The starting design was an antibody Fv modelled against a DUF6894 family protein from Roseovarius, with its long CDR-H3 lying across a helix and the neighbouring strands. All structures and binding outcomes here were computed, with no measured affinities behind them.

Target: MAHFYFDVNDGRKRSVDDYGVTYNIKDEAKQAAMRELSLIIRDDLPDGERANYVVTVRDETSTPIYVVMAAVMGESLLEYT

Starting design: VH: QVQLVQSGAEVKKPGSSVKVSCKASGGTFSGDHVSWVRQAPGQGLEWMGWINSYSGYPNYAQKFQGRVIITADESSNTAYMELNSLKSEDTAVYYCAKPGDGSRSWILRRLDKRVAIWGQGTMVTVSS VL: DIVLTQTPLSLPVSLGDQASISCRSSQSLLDEDGDTFLHWYLQKPGQSPKLLIYKVSNRESGVPDRFSGSGSGTDFTLKISRVEAEDLGVYFCSQVAKGGIQTFGAGTKLELK

Structure prediction before any mutation:
């Protein structure tokens, strides 16, 4: 059983977690980070915007132990401007 | 919007226990941090602890450590607060509360630390 | 152990008055990331607390613009520019510390003269 912290960087703002969440094992925290990244992307569907998302999992010593990242990119194929 | 619906009022004798339920209606907790706060008659608000609804592991206020048990049951979409060894000074309205619904991710919902959604409260009276 | 001290404890007003409520913290609420998680609630008789202002000065959705919050460090103020009947009740300041630990002020009762 261990306590983990979940930081988010959405390319504009870095949000640092000081609550943490306790899980039985590290793999549960990794799975949570992946699931939450997908939900963050789904919320942040801006018009034609390119975005990079990073969720970082830290342990109770504040050491990063896992990172999950995604890039979202849209491009118009018929524009020359 | 998610609403928090709490169990009904209870009258208890000193030395007994009470278990108050808090059910999310119109949605789920979705990994939210569910907080428990009480208010004695004519008094201010007192934080008791919180639980993350996915992990099921609570964090308790020092004052209540050893007397309070906070749990969550994801299958029933319900959180619980149990207070043991009741005294007359535990007579209060007990509230559950959670972050607002501004994001699908519970990580983002708690970042500004506001607690926006409150249950209706459960009056617990401890008297002989 | 952060203690929030509200003044006054009772604030008698007439409708249309400006009202000002103070909340003072025993230690600075400015965290290492530059954030301050100082919030204001209104509790009307027989009701749950309602969030009005979060992070010092941000109005919660649906809160009228006659409510404003200000302050920094240890000293914070909630102002109501023109008190209406629906504004009567008890106002609490609250802070959220590291680990989600909450504390509340004792409350300020806004009541008619």
């Amino acid at each position: 059983m261990a306590h983990f912290y979940f930081d988010v960087n959405d390319g504009r703002k870095r949000s640092v977690d000081d609550y943490g969440v306790t899980y039985n094992i590290k793999d549960e925290a990794k799975q949570a980070a992946m699931r939450e990244l997908s939900l963050i992307i789904r919320d942040d569907l801006p018009d034609g915007e390119r975005a990079n998302y990073v969720v970082t999992v830290r342990d109770e010593t504040s050491t990063p132990i896992y990172v999950v990242m995604a890039a979202v990119m849209g491009e118009s194929l018929l524009e020359y401007t | 919007q998610v609403q928090l619906v709490q169990s009904g009022a209870e009258v208890k004798k000193p030395g007994s226990s009470v278990k108050v339920s808090c059910k999310a209606s119109g949605g789920t907790f979705s990994g939210d941090h569910v907080s428990w706060v009480r208010q004695a008659p004519g008094q201010g608000l007192e934080w008791m602890g919180w639980i993350n609804s996915y992990s099921g592991y609570p964090n308790y206020a020092q004052k209540f450590q050893g007397r309070v048990i906070i749990t969550a049951d994801e299958s029933s979409n319900t959180a619980y607060m149990e207070l043991n060894s009741l005294k007359s000074e535990d007579t209060a309205v007990y509230y559950c509360a959670k972050p607002g619904d501004g994001s699908r991710s519970w990580i983002l919902r708690r970042l500004d630390k506001r607690v926006a959604i409150w249950g209706q409260g459960t009056m617990v009276t401890v008297s002989s | 152990d952060i203690v929030l001290t509200q003044t006054p404890l009772s604030l008698p007003v007439s409708l249309g008055d400006q009202a000002s409520i103070s909340c003072r913290s025993s230690q600075s609420l400015l965290d290492e990331d530059g954030d301050t998680f100082l919030h204001w609630y209104l509790q009307k008789p027989g009701q749950s607390p309602k969030l009005l202002i979060y992070k010092v000065s941000n109005r919660e959705s649906g809160v009228p613009d006659r409510f404003s919050g200000s302050g920094s460090g240890t000293d914070f103020t909630l102002k109501i520019s023109r008190v209406e009947a629906e504004d009567l009740g008890v106002y609490f300041c609250s802070q959220v510390a590291k680990g989600g630990i909450q504390t509340f002020g004792a409350g300020t009762k806004l009541e008619l003269k």

Binder residues carry VH or VL and are numbered sequentially along each chain; unprefixed residues are the target's. VH W106, VH I107 and VH L108 covered a hydrophobic patch formed by F6, V8, V21 and I40. VH R110 and VH K113 made salt bridges to D17 and D18, while CDR-H2 rested against V21 and T22.

The first variant combined VH L111V with VL G100L. The leucine had rested on S15, and the glycine had grazed Y19. Provided both were present, the binder's predicted hold loosened greatly. No reliable pose emerged, so lost reach at one site and crowding at the other were only possible causes.

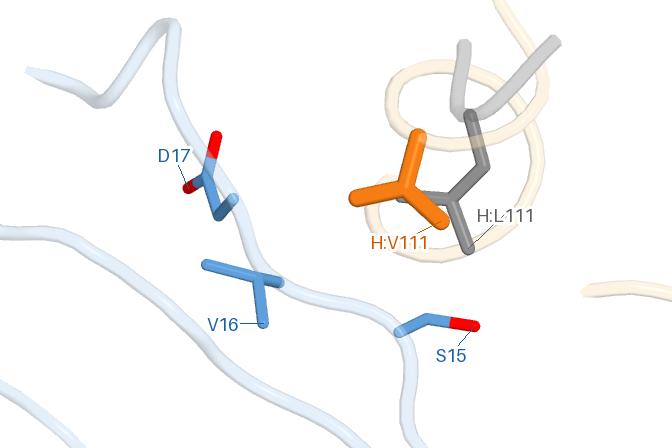
VH L111V beside S15, V16 and D17, with the old side chain gray, the new one orange and target residues blue. Only one of the repeated predictions is pictured each time, with dashes for its possible hydrogen bonds; the text follows the consensus of the predictions, so the two can differ.

VH Y57L and VH S105L replaced a tyrosine lying against M1 and T22 and a serine that hydrogen-bonded to E36 and touched I40. Once they were made, the modelled grip was far looser than the baseline's, and the binder could not be placed with confidence. Leucine's side chain cannot hydrogen-bond to E36, which may have contributed.

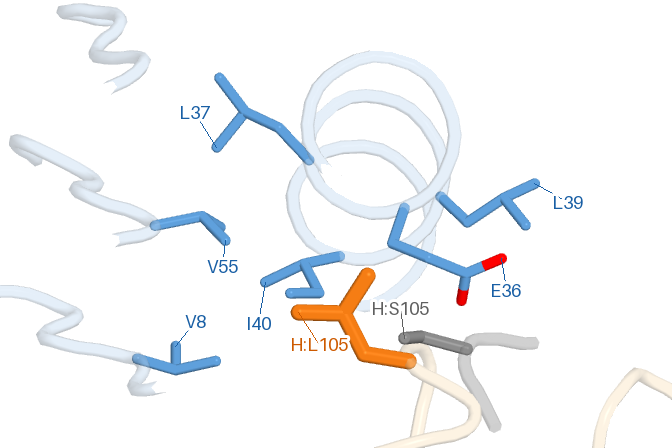
VH S105L near E36, L39 and I40, with the variant laid onto the baseline pose.

VH Y57S changed the same tyrosine, while VH R110E replaced the arginine that paired with D17 and leaned on Y19. Under these mutations, predicted affinity fell sharply. The pose was uncertain, but a carboxylate facing D17 would plausibly be repelled.

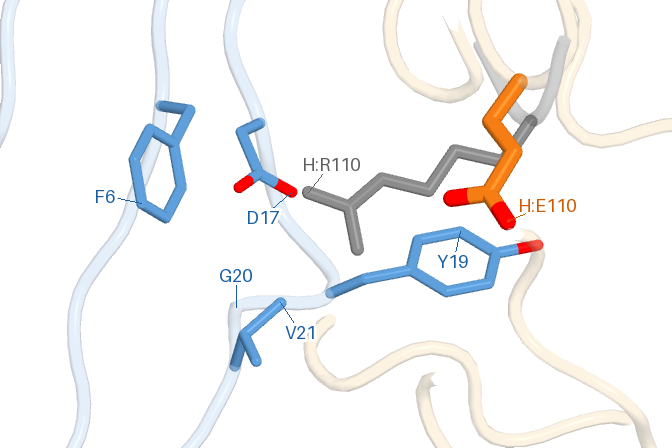
VH R110E with D17, Y19 and F6.

VH S105G removed the hydroxyl bonded to E36, and VL G99N replaced a glycine whose backbone bonded to that of D18. With both present, the computed hold loosened, and no dependable pose was found. The missing hydroxyl or altered backbone flexibility in either loop could have been responsible.

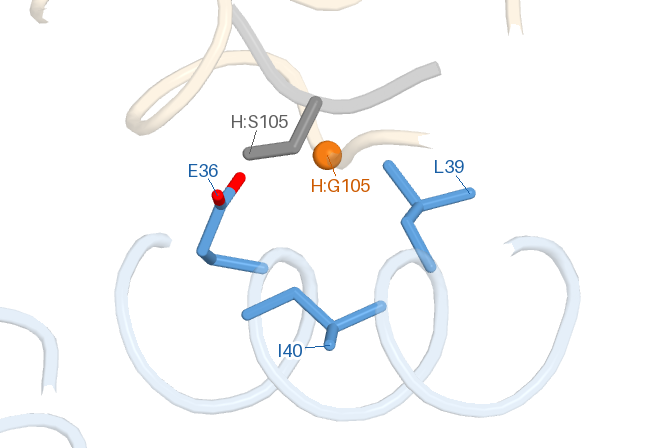
VH S105G beside E36, L39 and I40.

VH S55D changed a serine that only brushed V21 and T22, and VH L111M changed the leucine on S15. Once both were made, the binder was predicted to grip far more tightly, and this became the baseline. The aspartate hydrogen-bonded to both the backbone and side chain of T22. The methionine spread across V8, K13, R14 and S15, adding a backbone bond to S15. Polar anchoring and longer hydrophobic reach may both have helped, though their shares could not be separated.

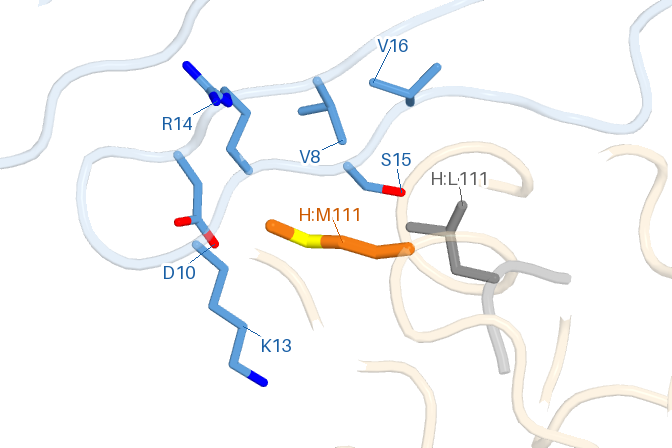
VH L111M among V8, K13, R14 and S15.

VH N52S, VH S105E and VH K113T came together. The asparagine had bonded to the G20 backbone, the serine to E36, and the lysine to D18 and the V16 backbone. Under the three, expected affinity dropped steeply, leaving no trustworthy pose. Adding an acid near E36 while removing a base near D18 probably suited this acidic surface poorly.

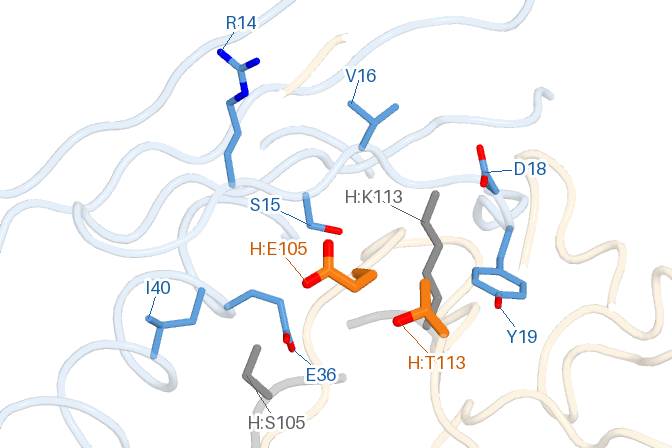
VH S105E and VH K113T with E36, V16 and D18, the variant laid onto the baseline pose.

VH G31Y and VH S53T altered residues with no stable target contact, and VL D35N altered one that skimmed R14. Provided all three were present, the predicted hold tightened, and they were carried forward. VH Y31 settled against V21 and VL N35 hydrogen-bonded to the R14 backbone, while VH T53 stayed uninvolved. Either new contact could have explained the gain.

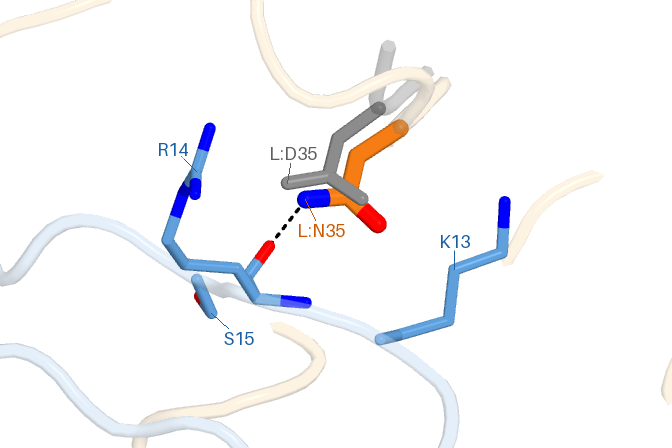
VL D35N beside K13, R14 and S15.

VH G102R replaced a glycine with no lasting contact, and VH K113R replaced the lysine holding D18 and the V16 backbone. Once these were made, the modelled grip was looser than the baseline's. VH R102 found no partner, and VH R113 lay against D18 and Y19 without the lysine's salt bridge or hydrogen bond. VL N35 also lost its bond to R14. Positive charge alone was apparently insufficient without suitable geometry.

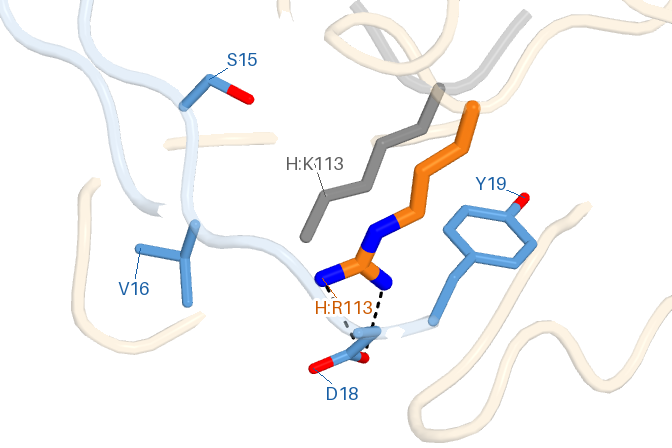
VH K113R with V16, D18 and Y19.

VH D55N neutralized the aspartate bonded to T22, and VL A97T enlarged a residue at the edge of D18. Under this pair, predicted affinity moved far downward. The pose shifted, neither new residue held a contact, and VH Y31 and VH N52 lost theirs with V21 and G20. Asparagine may have been a poorer hydrogen-bond acceptor for T22, or the threonine may have disturbed the fit.

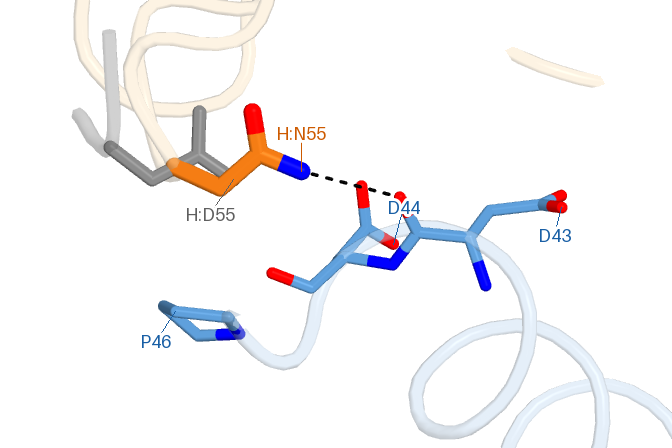
VH D55N with D43, D44 and P46, the baseline binder laid onto the variant's pose.

VH W106F changed the tryptophan that covered F6, V21 and E36 and bonded to E36 through both side chain and backbone. It came with VL D31N, at a position without steady contact. With both present, the computed hold tightened, giving a new baseline. Phenylalanine kept the packing and the backbone bond, VH I107 gained its own backbone bond to E36, and VL N31 remained unengaged. The smaller ring perhaps let the loop seat better against the helix, outweighing a few contacts lost elsewhere, although an indirect VL effect remained possible.

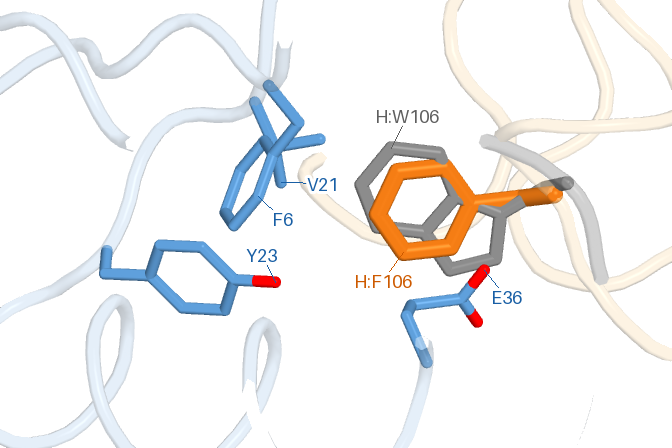
VH W106F among F6, V21, Y23 and E36.

VH Y54E replaced a ring resting on V21 and Y23, and VL G100N replaced the glycine grazing Y19. Once they were made, the binder was predicted to grip far more loosely than the baseline. Yet the glutamate kept both contacts, bonded to Y23 and paired with R35, while the asparagine met Y19. These additions did not explain the result. The cost may have lain in desolvating a charge, or in losses elsewhere, including the bond from VH Y31 to Y23.

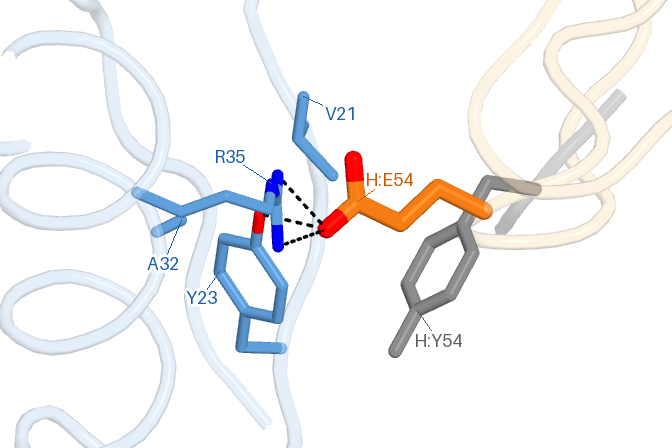
VH Y54E near V21, Y23 and R35.

VH D55A, VH F106M and VL G99H changed the aspartate on T22, the ring on F6, V21 and E36, and a glycine by then only brushing D18. Under them, modelled affinity fell a long way. Methionine kept the ring's partners and histidine bonded to the D18 backbone, but alanine lost the T22 hydrogen bond, and VH Y31 and VH Y54 left V21. A weakened attachment along that strand was one likely cause.

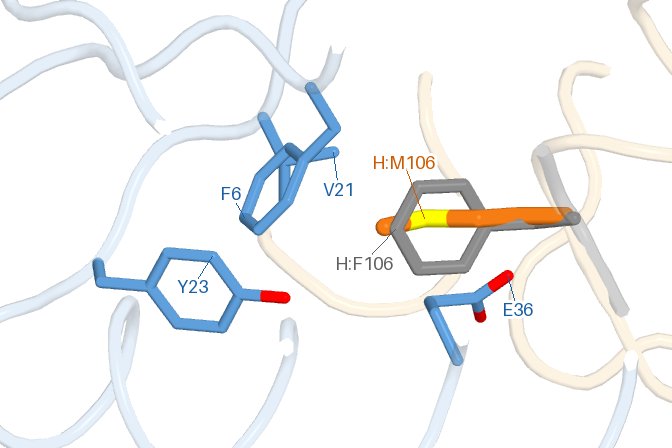
VH F106M with F6, V21, Y23 and E36.

VH Y57W and VL E32A changed residues in marginal contact with T22 and R14, respectively. Provided both were present, the predicted hold stayed about the same, and the baseline was kept. Tryptophan reached H3, while alanine still just skimmed R14, suggesting that both changes were peripheral.

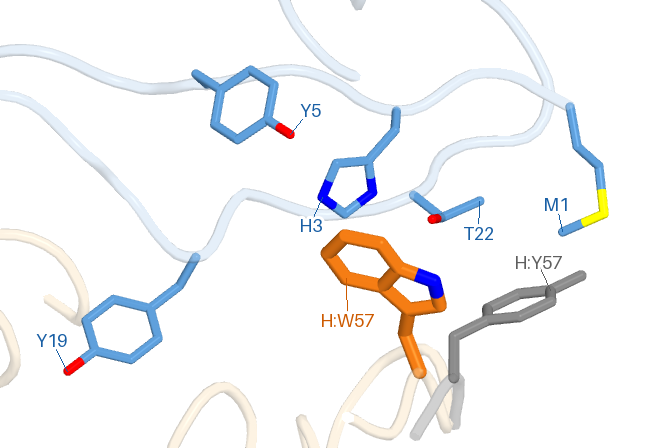
VH Y57W near M1, H3 and T22.

VH W50F shrank a ring lying on Y19. Alongside it, VH R104E replaced an arginine that touched L39, sat near the like-charged R42 and made a backbone bond to D43. Once both were made, the expected grip was far looser than the baseline's, with no credible pose. Any relief of repulsion from R42 may have been outweighed by placing an acid near D43 and D44, or by poorer cover of Y19.

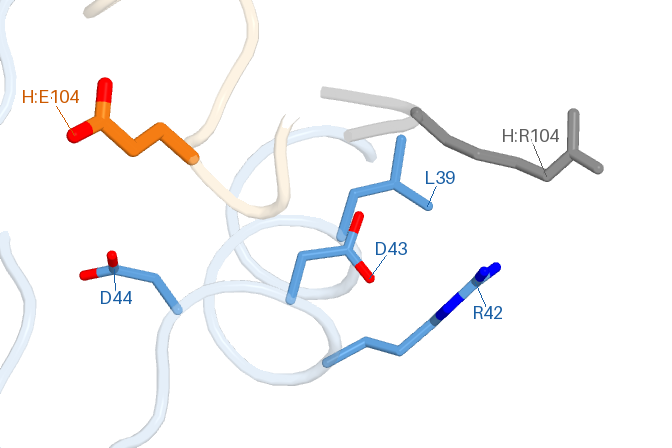
VH R104E near L39, R42, D43 and D44, with the variant laid onto the baseline pose.

VH R104L changed that same arginine, and VH R110S removed the one engaging D17 and Y19. Under these mutations, predicted affinity declined steeply. Leucine preserved the L39 contact and the backbone bond to D43, whereas serine made no steady contact. Loss of the D17 salt bridge was therefore the likelier cause, though it was not tested alone.

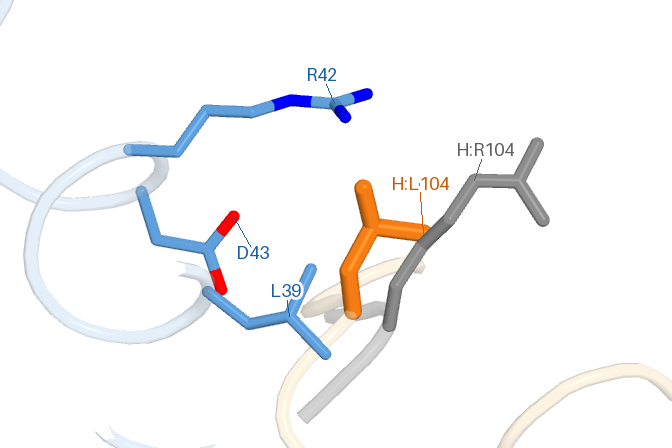
VH R104L beside L39, R42 and D43.

The best design carried VH G31Y, VH S53T, VH S55D, VH W106F, VH L111M, VL D31N and VL D35N. Its interface was modelled with confidence, and it was predicted to bind far better than the start.

Final design: VH: QVQLVQSGAEVKKPGSSVKVSCKASGGTFSYDHVSWVRQAPGQGLEWMGWINTYDGYPNYAQKFQGRVIITADESSNTAYMELNSLKSEDTAVYYCAKPGDGSRSFILRRMDKRVAIWGQGTMVTVSS VL: DIVLTQTPLSLPVSLGDQASISCRSSQSLLNEDGNTFLHWYLQKPGQSPKLLIYKVSNRESGVPDRFSGSGSGTDFTLKISRVEAEDLGVYFCSQVAKGGIQTFGAGTKLELK

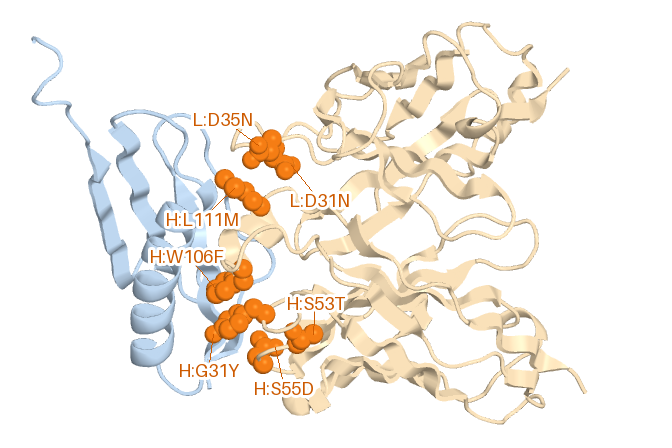
The whole final complex, with the target pale blue, the binder pale orange and side chains that differ from the start as orange spheres.

The predictions favored a hydrophobic CDR-H3 centre: phenylalanine at VH 106 on F6 and V21, isoleucine and leucine at VH 107 and VH 108 on I40, and a long, flexible methionine at VH 111 reaching V8 and S15. Around it they favored specific polar partners: serine at VH 105 for E36, arginine at VH 110 for D17, lysine at VH 113 for D18, aspartate at VH 55 for T22, and asparagine at VL 35 for the R14 backbone. Tyrosines at VH 31 and VH 54 covered V21 and Y23, and tryptophan at VH 50 covered Y19.

Because mutations always came in groups, these preferences remained inferences. The predictions disfavored variants that replaced VH D55, VH S105, VH R110 or VH K113, even conservatively where that was tried, or that put glutamate at VH 54 or into the CDR-H3 positions facing the target's acids.